Engineer: The binder covers a patch of helix, loop and strand on a thioredoxin-like fold domain-containing protein from Brachyspira.

The target sequence is MFFNNNKKSQCNCGGSCQTSSEENARIKILGTGCNNCKKLEENTLKALKDMGINLTVGHVYDIEKIASYGVISTPSLVLDENVLSYGKVLNKDEIIELLKDKL

The starting nanobody is QVQLQESGGGLVQAGGSLRLSCVASGRTSSNFNIVWFRQAPGKERKFVAAIDESMTIYAESVKGRFTISRDNAKNTVHLQMNSLKPEDTAVYYCHSISQENLVQYWGKGTQVTVSS

Backbone model:
Amino acid sequence: MFFNNNKKSQCNCGGSCQTSSEENARIKILGTGCNNCKKLEENTLKALKDMGINLTVGHVYDIEKIASYGVISTPSLVLDENVLSYGKVLNKDEIIELLKDKL
Amino acid sequence: QVQLQESGGGLVQAGGSLRLSCVASGRTSSNFNIVWFRQAPGKERKFVAAIDESMTIYAESVKGRFTISRDNAKNTVHLQMNSLKPEDTAVYYCHSISQENLVQYWGKGTQVTVSS
């Protein structure tokens, strides 16, 4: 869970922490707000666009909430409370493959 | 295929200690992350502590009292629980997600009961 930062809760609030409406999203990114988390989010948005799906992508930054999904490594991708990928940045095509039979 | 088995639960007086173990069998890869959860009767399952190759994470309610560690030679993760309180009473589960295929593995749970 640590990303070589000086602090336990490294998602600084400047990174859109605590958007509670996004915590209710069907699709979520779990991560503390590093560049890899942003890349996964961008790729997820691109995948949804290519699929013609109009869903919001939420982001969970809180370390205890992230661990409650059963994952330590971030970024992670979640659909409907199920972890679909963890600890890596999926590209657009990989995300489409994971989502296509579940949306 | 991985199987997880917890042990070390039991009845203990408040202020006492227990050491839980989670043994992973059937593992064929080096990725080994364990998350401990607990569930009290009628309550949602809650995160307790987690360990991966290089770091540990604790829920605030157990920080300073519980210590998670691993023994890679035995494919075992331990949860040392000190200064136990009645509020720690729950079934404790270990959990892992395979990094390669994202299959989730749960142990059957071990009961911890802390009497006042």

How do they meet?

Analyst: All structures and binding effects here are computed, not measured. Numbering is sequential along each chain, without an antibody scheme. The binder's framework meets the target's helix at Glu64, Ala67 and Ser68, while CDR2 covers target Ile63 and loop residue Ile72. CDR1 and CDR3 share the target's Gly70 and Tyr86, and CDR3 also reaches its strand residues Val83 and Leu84.

Engineer: The first step is Ile34Leu, in CDR1. Does it bind less well than the start?

Analyst: No, it is predicted to bind about as well. Ile34 only grazes target Ile72, and leucine has no lasting contact. Binder Met55 and Ile97 lose touch with target Ile72 and Val83, respectively, at little apparent cost. The start remains the parent sequence, the best so far.

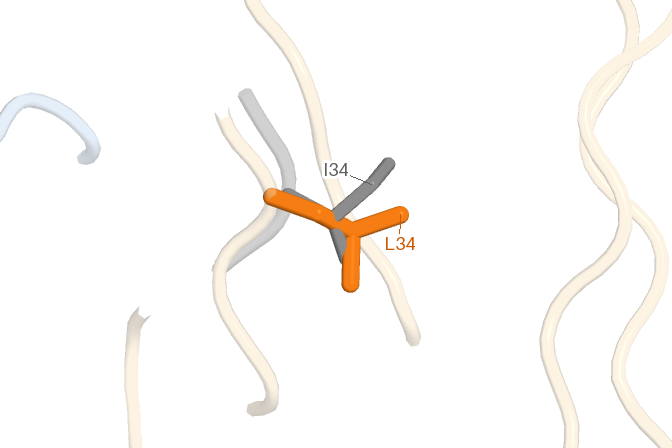
Ile34Leu, with no target residue near enough to draw; close-ups show old side chains in gray, new ones in orange and target residues in blue. Each close-up shows one of several predicted models, with close polar atoms joined by dashes; the description keeps to bonds found in a majority of the models.

Engineer: Is Asp52Glu, in CDR2, a stronger binder or a weaker one?

Analyst: Neither; predicted binding is about equivalent. The longer acid keeps the contact with target Ile72 and adds hydrogen bonds to Ser73 and Tyr86. Burying a carboxylate costs hydration, which may offset them. Asp52 stays.

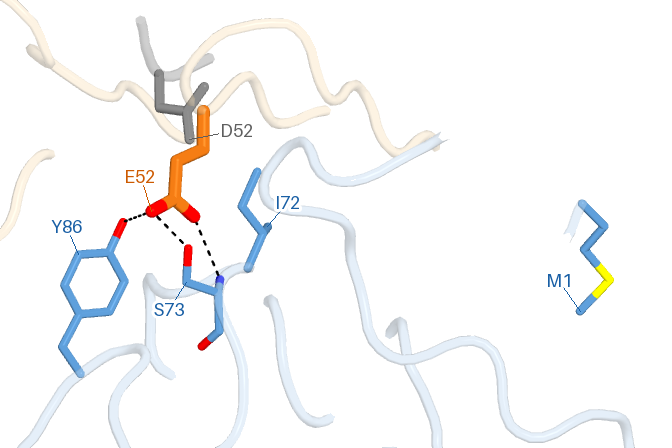
Asp52Glu with target Ile72, Ser73 and Tyr86.

Engineer: Does Gln99Arg+Leu102Ala, in CDR3, disrupt association?

Analyst: No, it promotes predicted association, and both substitutions enter the parent sequence. Arginine lies against target Tyr86 as glutamine does, and its flat, charged end can suit an aromatic ring. Ala102 keeps target Leu84 and trades Tyr86 for Val83. Either change could account for the gain.

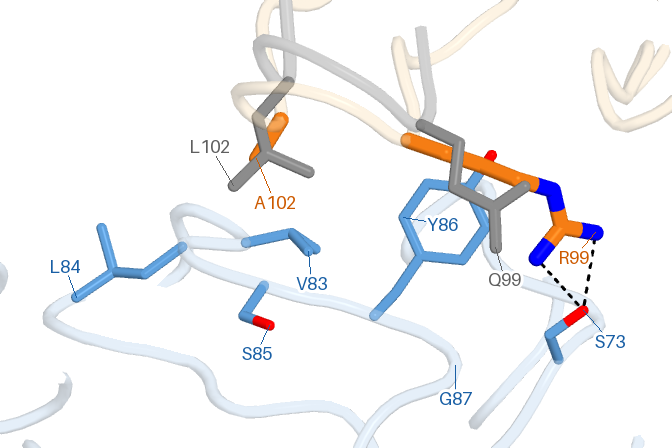
Gln99Arg+Leu102Ala with target Val83, Leu84 and Tyr86.

Engineer: Which way does binding move with Asp52Tyr+Ile97Val?

Analyst: Sharply downward in the prediction, with no reliable bound arrangement. In the parent sequence, Asp52 touches target Ile72, while Ile97 in CDR3 rests on target Val83 and Tyr86 and hydrogen-bonds to the latter through the backbone. Added bulk at 52 or lost packing at 97 could be responsible. Both are dropped.

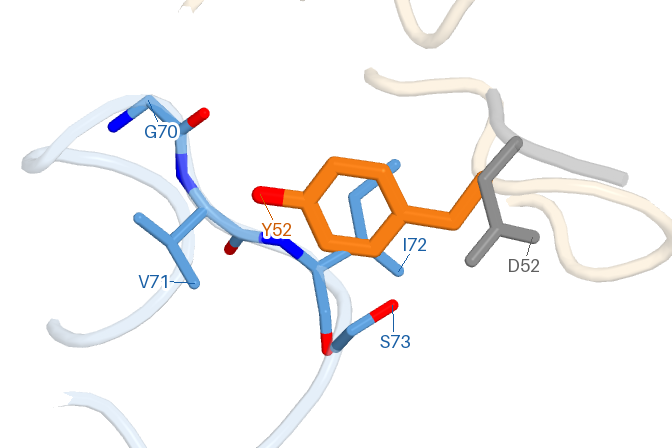
Asp52Tyr, overlaid on the parent's pose, with target Gly70, Val71, Ile72 and Ser73.

Engineer: Does Ile57Leu+Tyr58His, in CDR2, bind less well than the parent sequence?

Analyst: No, it is predicted to bind far better, and both carry forward. Leucine covers the same hydrophobic target pair, Ile63 and Ile72, and residue 58 still just brushes Glu64. Binder Phe47 gains target Glu64 and Ile97 gains Gly70, while binder His95 loses Gly70 and Ala102 loses Val83. The interface may settle more comfortably, but these shifts hardly explain so large a gain.

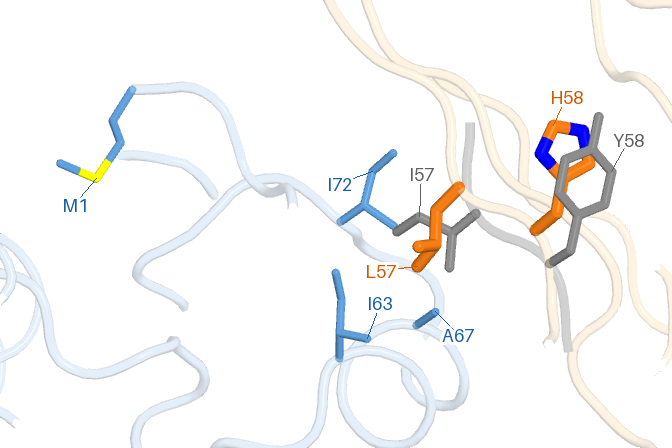
Ile57Leu+Tyr58His with target Ile63, Ala67 and Ile72.

Engineer: Is Ala50Trp, in CDR2, stronger or weaker?

Analyst: Much weaker by prediction, with no convincing complex. Ala50 sits directly against target Ile72, where there is probably room for a methyl group but not an indole. Alanine stays.

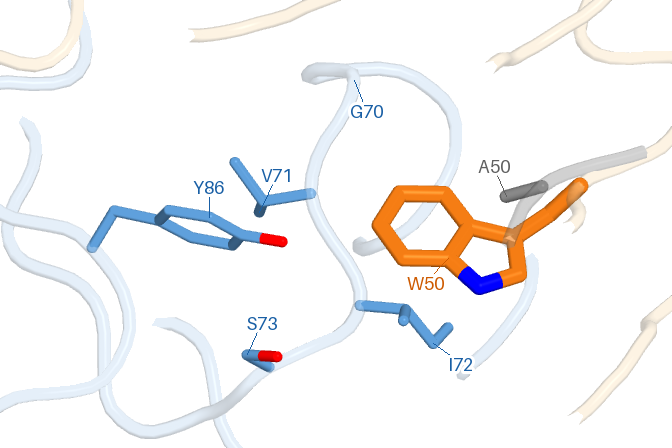
Ala50Trp with target Gly70, Ile72 and Tyr86.

Engineer: Does Asn33Pro, in CDR1, disrupt association?

Analyst: No, modelled association is essentially unaffected. Proline loses asparagine's hydrogen bond to target Tyr86 but still leans on that residue. Binder His95 regains target Gly70 as Ile97 shifts from Gly70 to Val71, which may compensate. Asn33 is retained.

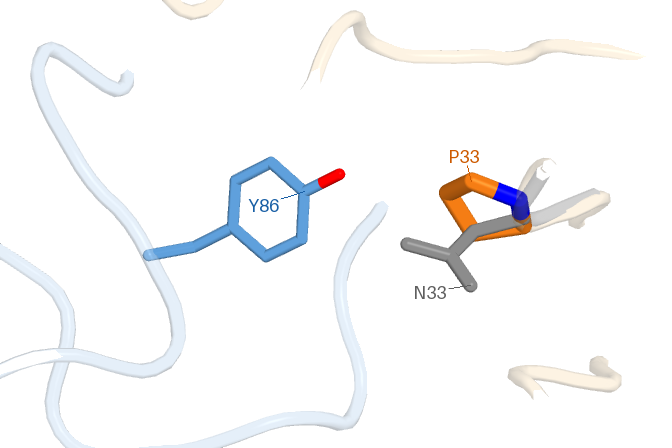
Asn33Pro with target Tyr86.

Engineer: Where does binding go with Ser54Asp, in CDR2?

Analyst: Upward in the prediction, so Asp54 joins the parent sequence. Neither side chain holds a persistent contact with the target, so contacts do not explain this. An effect on loop shape or longer-range electrostatics is possible.

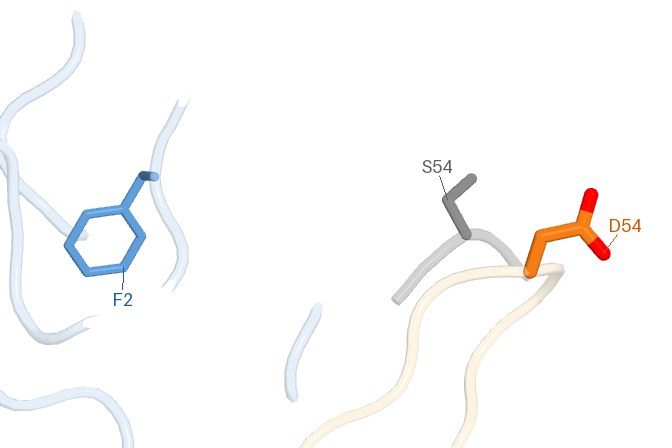
Ser54Asp with target Phe2.

Engineer: Does Asn33Pro+His58Tyr bind less well?

Analyst: Yes, less well by prediction, and neither is kept. In this parent sequence Asn33 hydrogen-bonds to both target Tyr86 and the Gly70 backbone, and proline keeps only the packing against Tyr86. Residue 58 skims target Glu64 either way. Since proline alone is tolerated earlier, His58 may matter, but proline now also removes an additional bond.

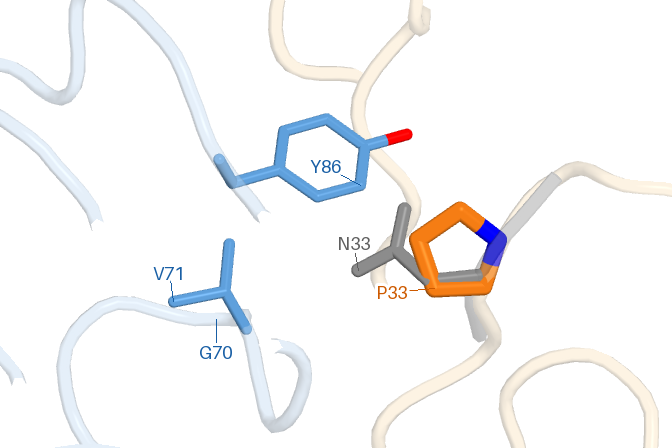
Asn33Pro with target Gly70, Val71 and Tyr86.

Engineer: Is Ile51Val+Ala59Gly, in CDR2, stronger or weaker?

Analyst: Neither; the two designs are computed to bind similarly. Before and after, residue 51 only grazes target Ile72 and residue 59 only grazes Glu64, so trimming them probably removes little from the interface. The parent sequence stands.

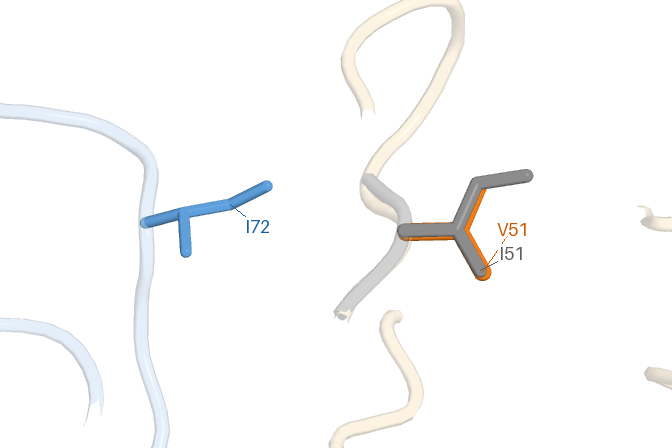
Ile51Val with target Ile72.

Engineer: Does Leu57Trp+Arg99Lys disrupt association?

Analyst: Yes, severely in the prediction, leaving no dependable placement. Tryptophan may be too large for leucine's place against target Ile63 and Ile72. Lysine keeps the charge beside target Tyr86 but lacks arginine's flat end. The blame cannot be divided, and both are discarded.

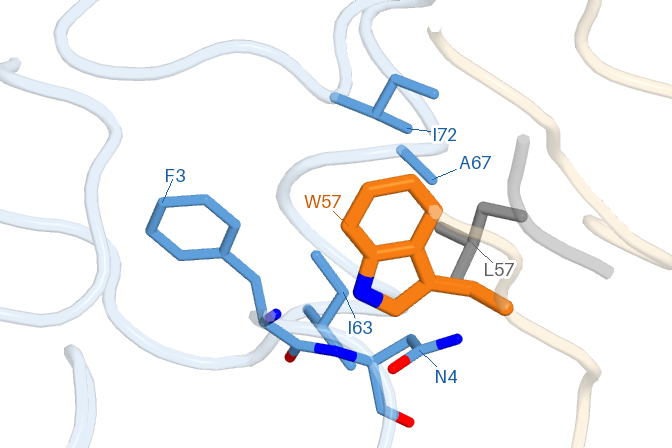
Leu57Trp with target Ile63, Ala67 and Ile72.

Engineer: Which direction does binding take with Asn33Val+Gln104Tyr?

Analyst: Steeply downward, as modelled, with no credible complex. Valine's side chain cannot make Asn33's hydrogen bonds to target Gly70 and Tyr86, though neither can the proline tolerated earlier. Its branched shape may matter, or the ring replacing Gln104, a CDR3 residue just within reach of target Asn82. Neither is adopted.

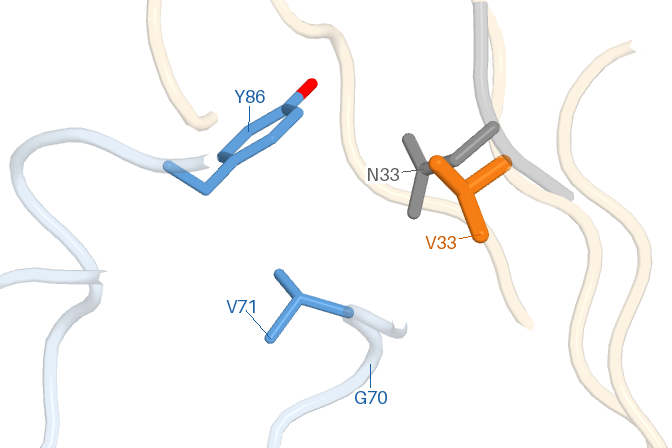
Asn33Val with target Gly70, Val71 and Tyr86.

Engineer: Does Leu57Phe+Arg99Leu bind less well?

Analyst: Yes, it is expected to bind far less well, so the parent sequence holds. Phe57 still meets target Ile63 and Ile72, and Leu99 still meets Tyr86. However, binder Asn33 loses its packing against Tyr86, and Ile97 its backbone hydrogen bond there. Either substitution might nudge the binder out of position.

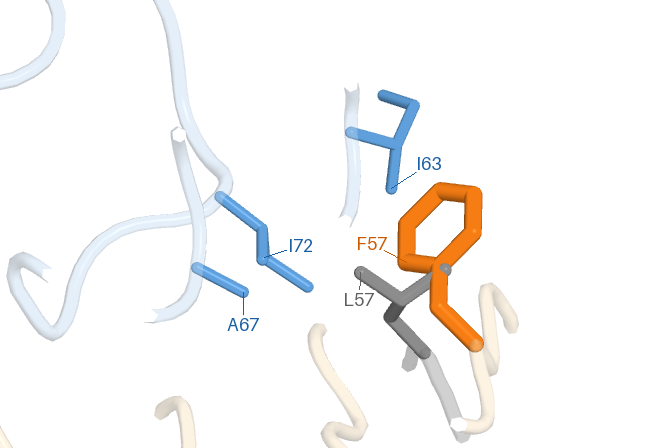
Leu57Phe with target Ile63, Ala67 and Ile72.

Engineer: Is Asn33Trp+Thr56Trp stronger or weaker?

Analyst: Far weaker in the prediction, with no trustworthy pose. One indole replaces the small amide bridging target Gly70 and Tyr86, and the other a CDR2 threonine at the edge of target Ile72. Crowding at either site is plausible. Both are set aside.

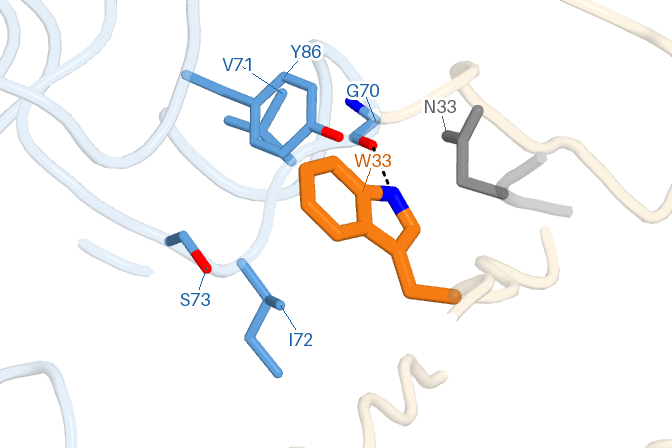
Asn33Trp with target Gly70, Ile72 and Tyr86.

Engineer: Does Val35His+Ala50Phe disrupt association?

Analyst: Yes, predicted association falls sharply, and no clear binding mode emerges. Val35 in CDR1 rests on target Gly70, and Ala50 on Ile72. Rings probably crowd this close approach to the loop, as Ala50Trp suggests, although histidine's own effect is unknown. Neither is kept.

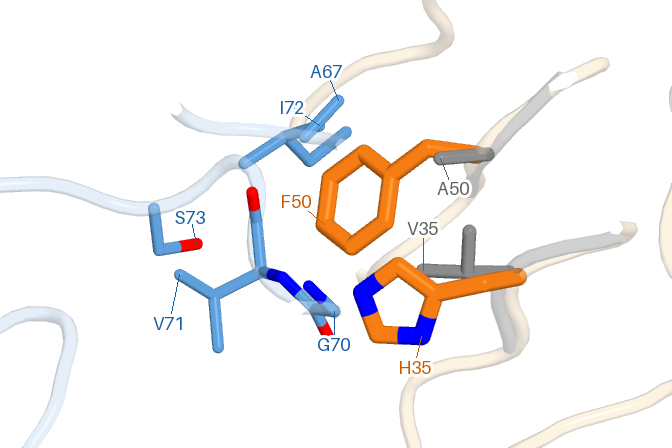
Val35His+Ala50Phe, overlaid on the parent's pose, with target Ala67, Gly70 and Ile72.

Engineer: How does binding move with Val35Ser+Ile97Leu?

Analyst: Downward, by prediction. Serine hardly reaches target Gly70, and Leu97 loses it while keeping Val83, Tyr86 and the backbone hydrogen bond. Binder His95 picks up Gly70 and Ala102 picks up Val83, apparently without making up for the lost nonpolar cover. Val35 and Ile97 remain.

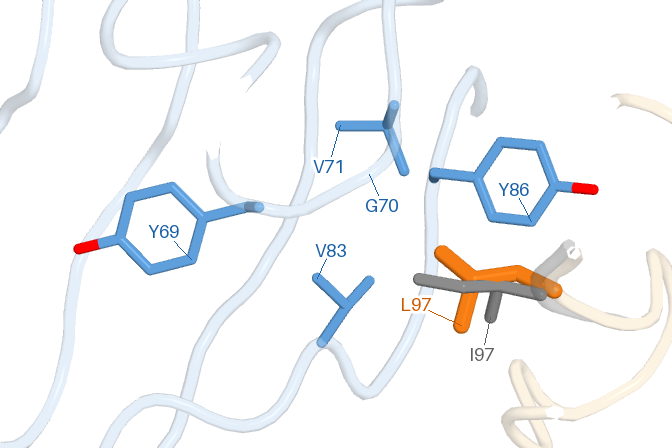
Ile97Leu with target Gly70, Val83 and Tyr86.

Engineer: Does Thr56Gly+Arg99Val bind less well?

Analyst: Yes, far less well in the model, and both are rejected. Glycine gives up threonine's slight contact with target Ile72, while valine still touches Tyr86. Binder Met55 and Leu57 both lose Ile72, and Asn33 loses its bond to the Gly70 backbone. A looser CDR2 could explain this, but losing arginine may also contribute.

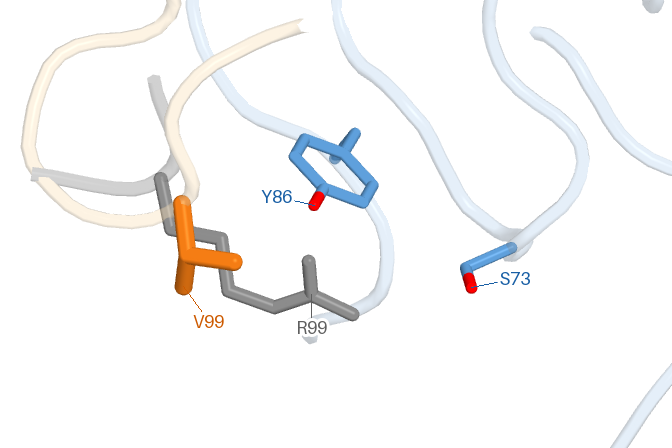
Arg99Val with target Ser73 and Tyr86.

Engineer: Is Asp52Tyr on its own stronger or weaker?

Analyst: Much weaker, as predicted, so Asp52 stays. Tyrosine keeps target Ile72 and reaches Tyr86, but loses the hydrogen bond that aspartate makes to Ser73 in this parent sequence. Binder Asn33 loses its Gly70 bond and its packing against Tyr86, and Ile97 slips from Gly70 to Val71. With glutamate tolerated, the site seems to prefer an acid to a bulky ring.

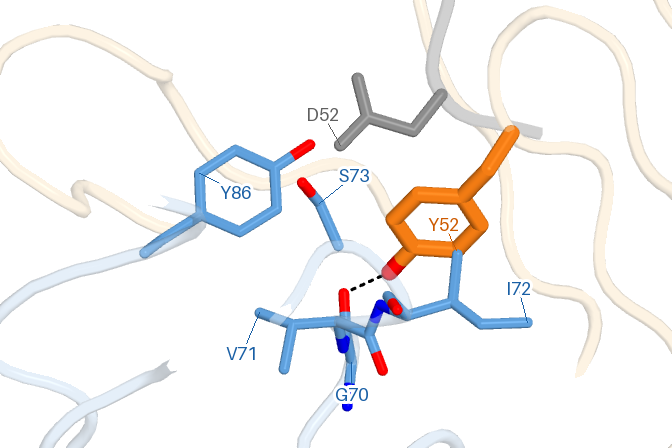
Asp52Tyr with target Gly70, Ile72, Ser73 and Tyr86.

Engineer: Which design is best overall?

Analyst: The one carrying Ser54Asp+Ile57Leu+Tyr58His+Gln99Arg+Leu102Ala. It has a confidently modelled interface and is predicted to bind far better than the start.

Its sequence is QVQLQESGGGLVQAGGSLRLSCVASGRTSSNFNIVWFRQAPGKERKFVAAIDEDMTLHAESVKGRFTISRDNAKNTVHLQMNSLKPEDTAVYYCHSISRENAVQYWGKGTQVTVSS

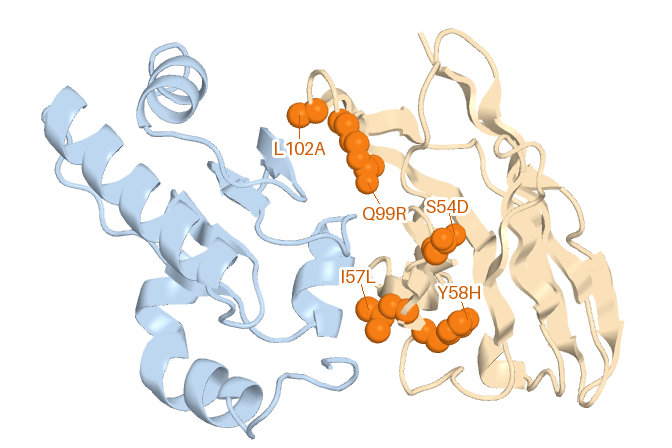
The final complex, with the target pale blue, the binder pale orange and side chains that differ from the start as orange spheres.

Engineer: What does this target want from a binder?

Analyst: The predictions favor a close fit around its Gly70, Ile72 and Tyr86. On the binder, that means a small Ala50, an acid at 52, and Met55 and Leu57 around target Ile72. Aliphatic Val35 and Ile97 cover target Gly70, while Asn33, Ile97 and Arg99 gather around Tyr86, although proline can replace Asn33 in one background. Framework Phe37 and Phe47 meet the target's helix, but their importance is untested.

The predictions also favor Asp54 and the pairs Leu57 with His58 and Arg99 with Ala102, whose members' shares remain unresolved. They argue most directly against large aromatics at binder positions 50 and 52. Rings at 33, 35, 56 or 57, valine at 33, and replacements for Arg99 call for caution, with proline at 33 the exception already noted, though that evidence comes from paired substitutions. Extra contacts alone are a poor guide, since the predictions favor side chains that fit without displacing their neighbors.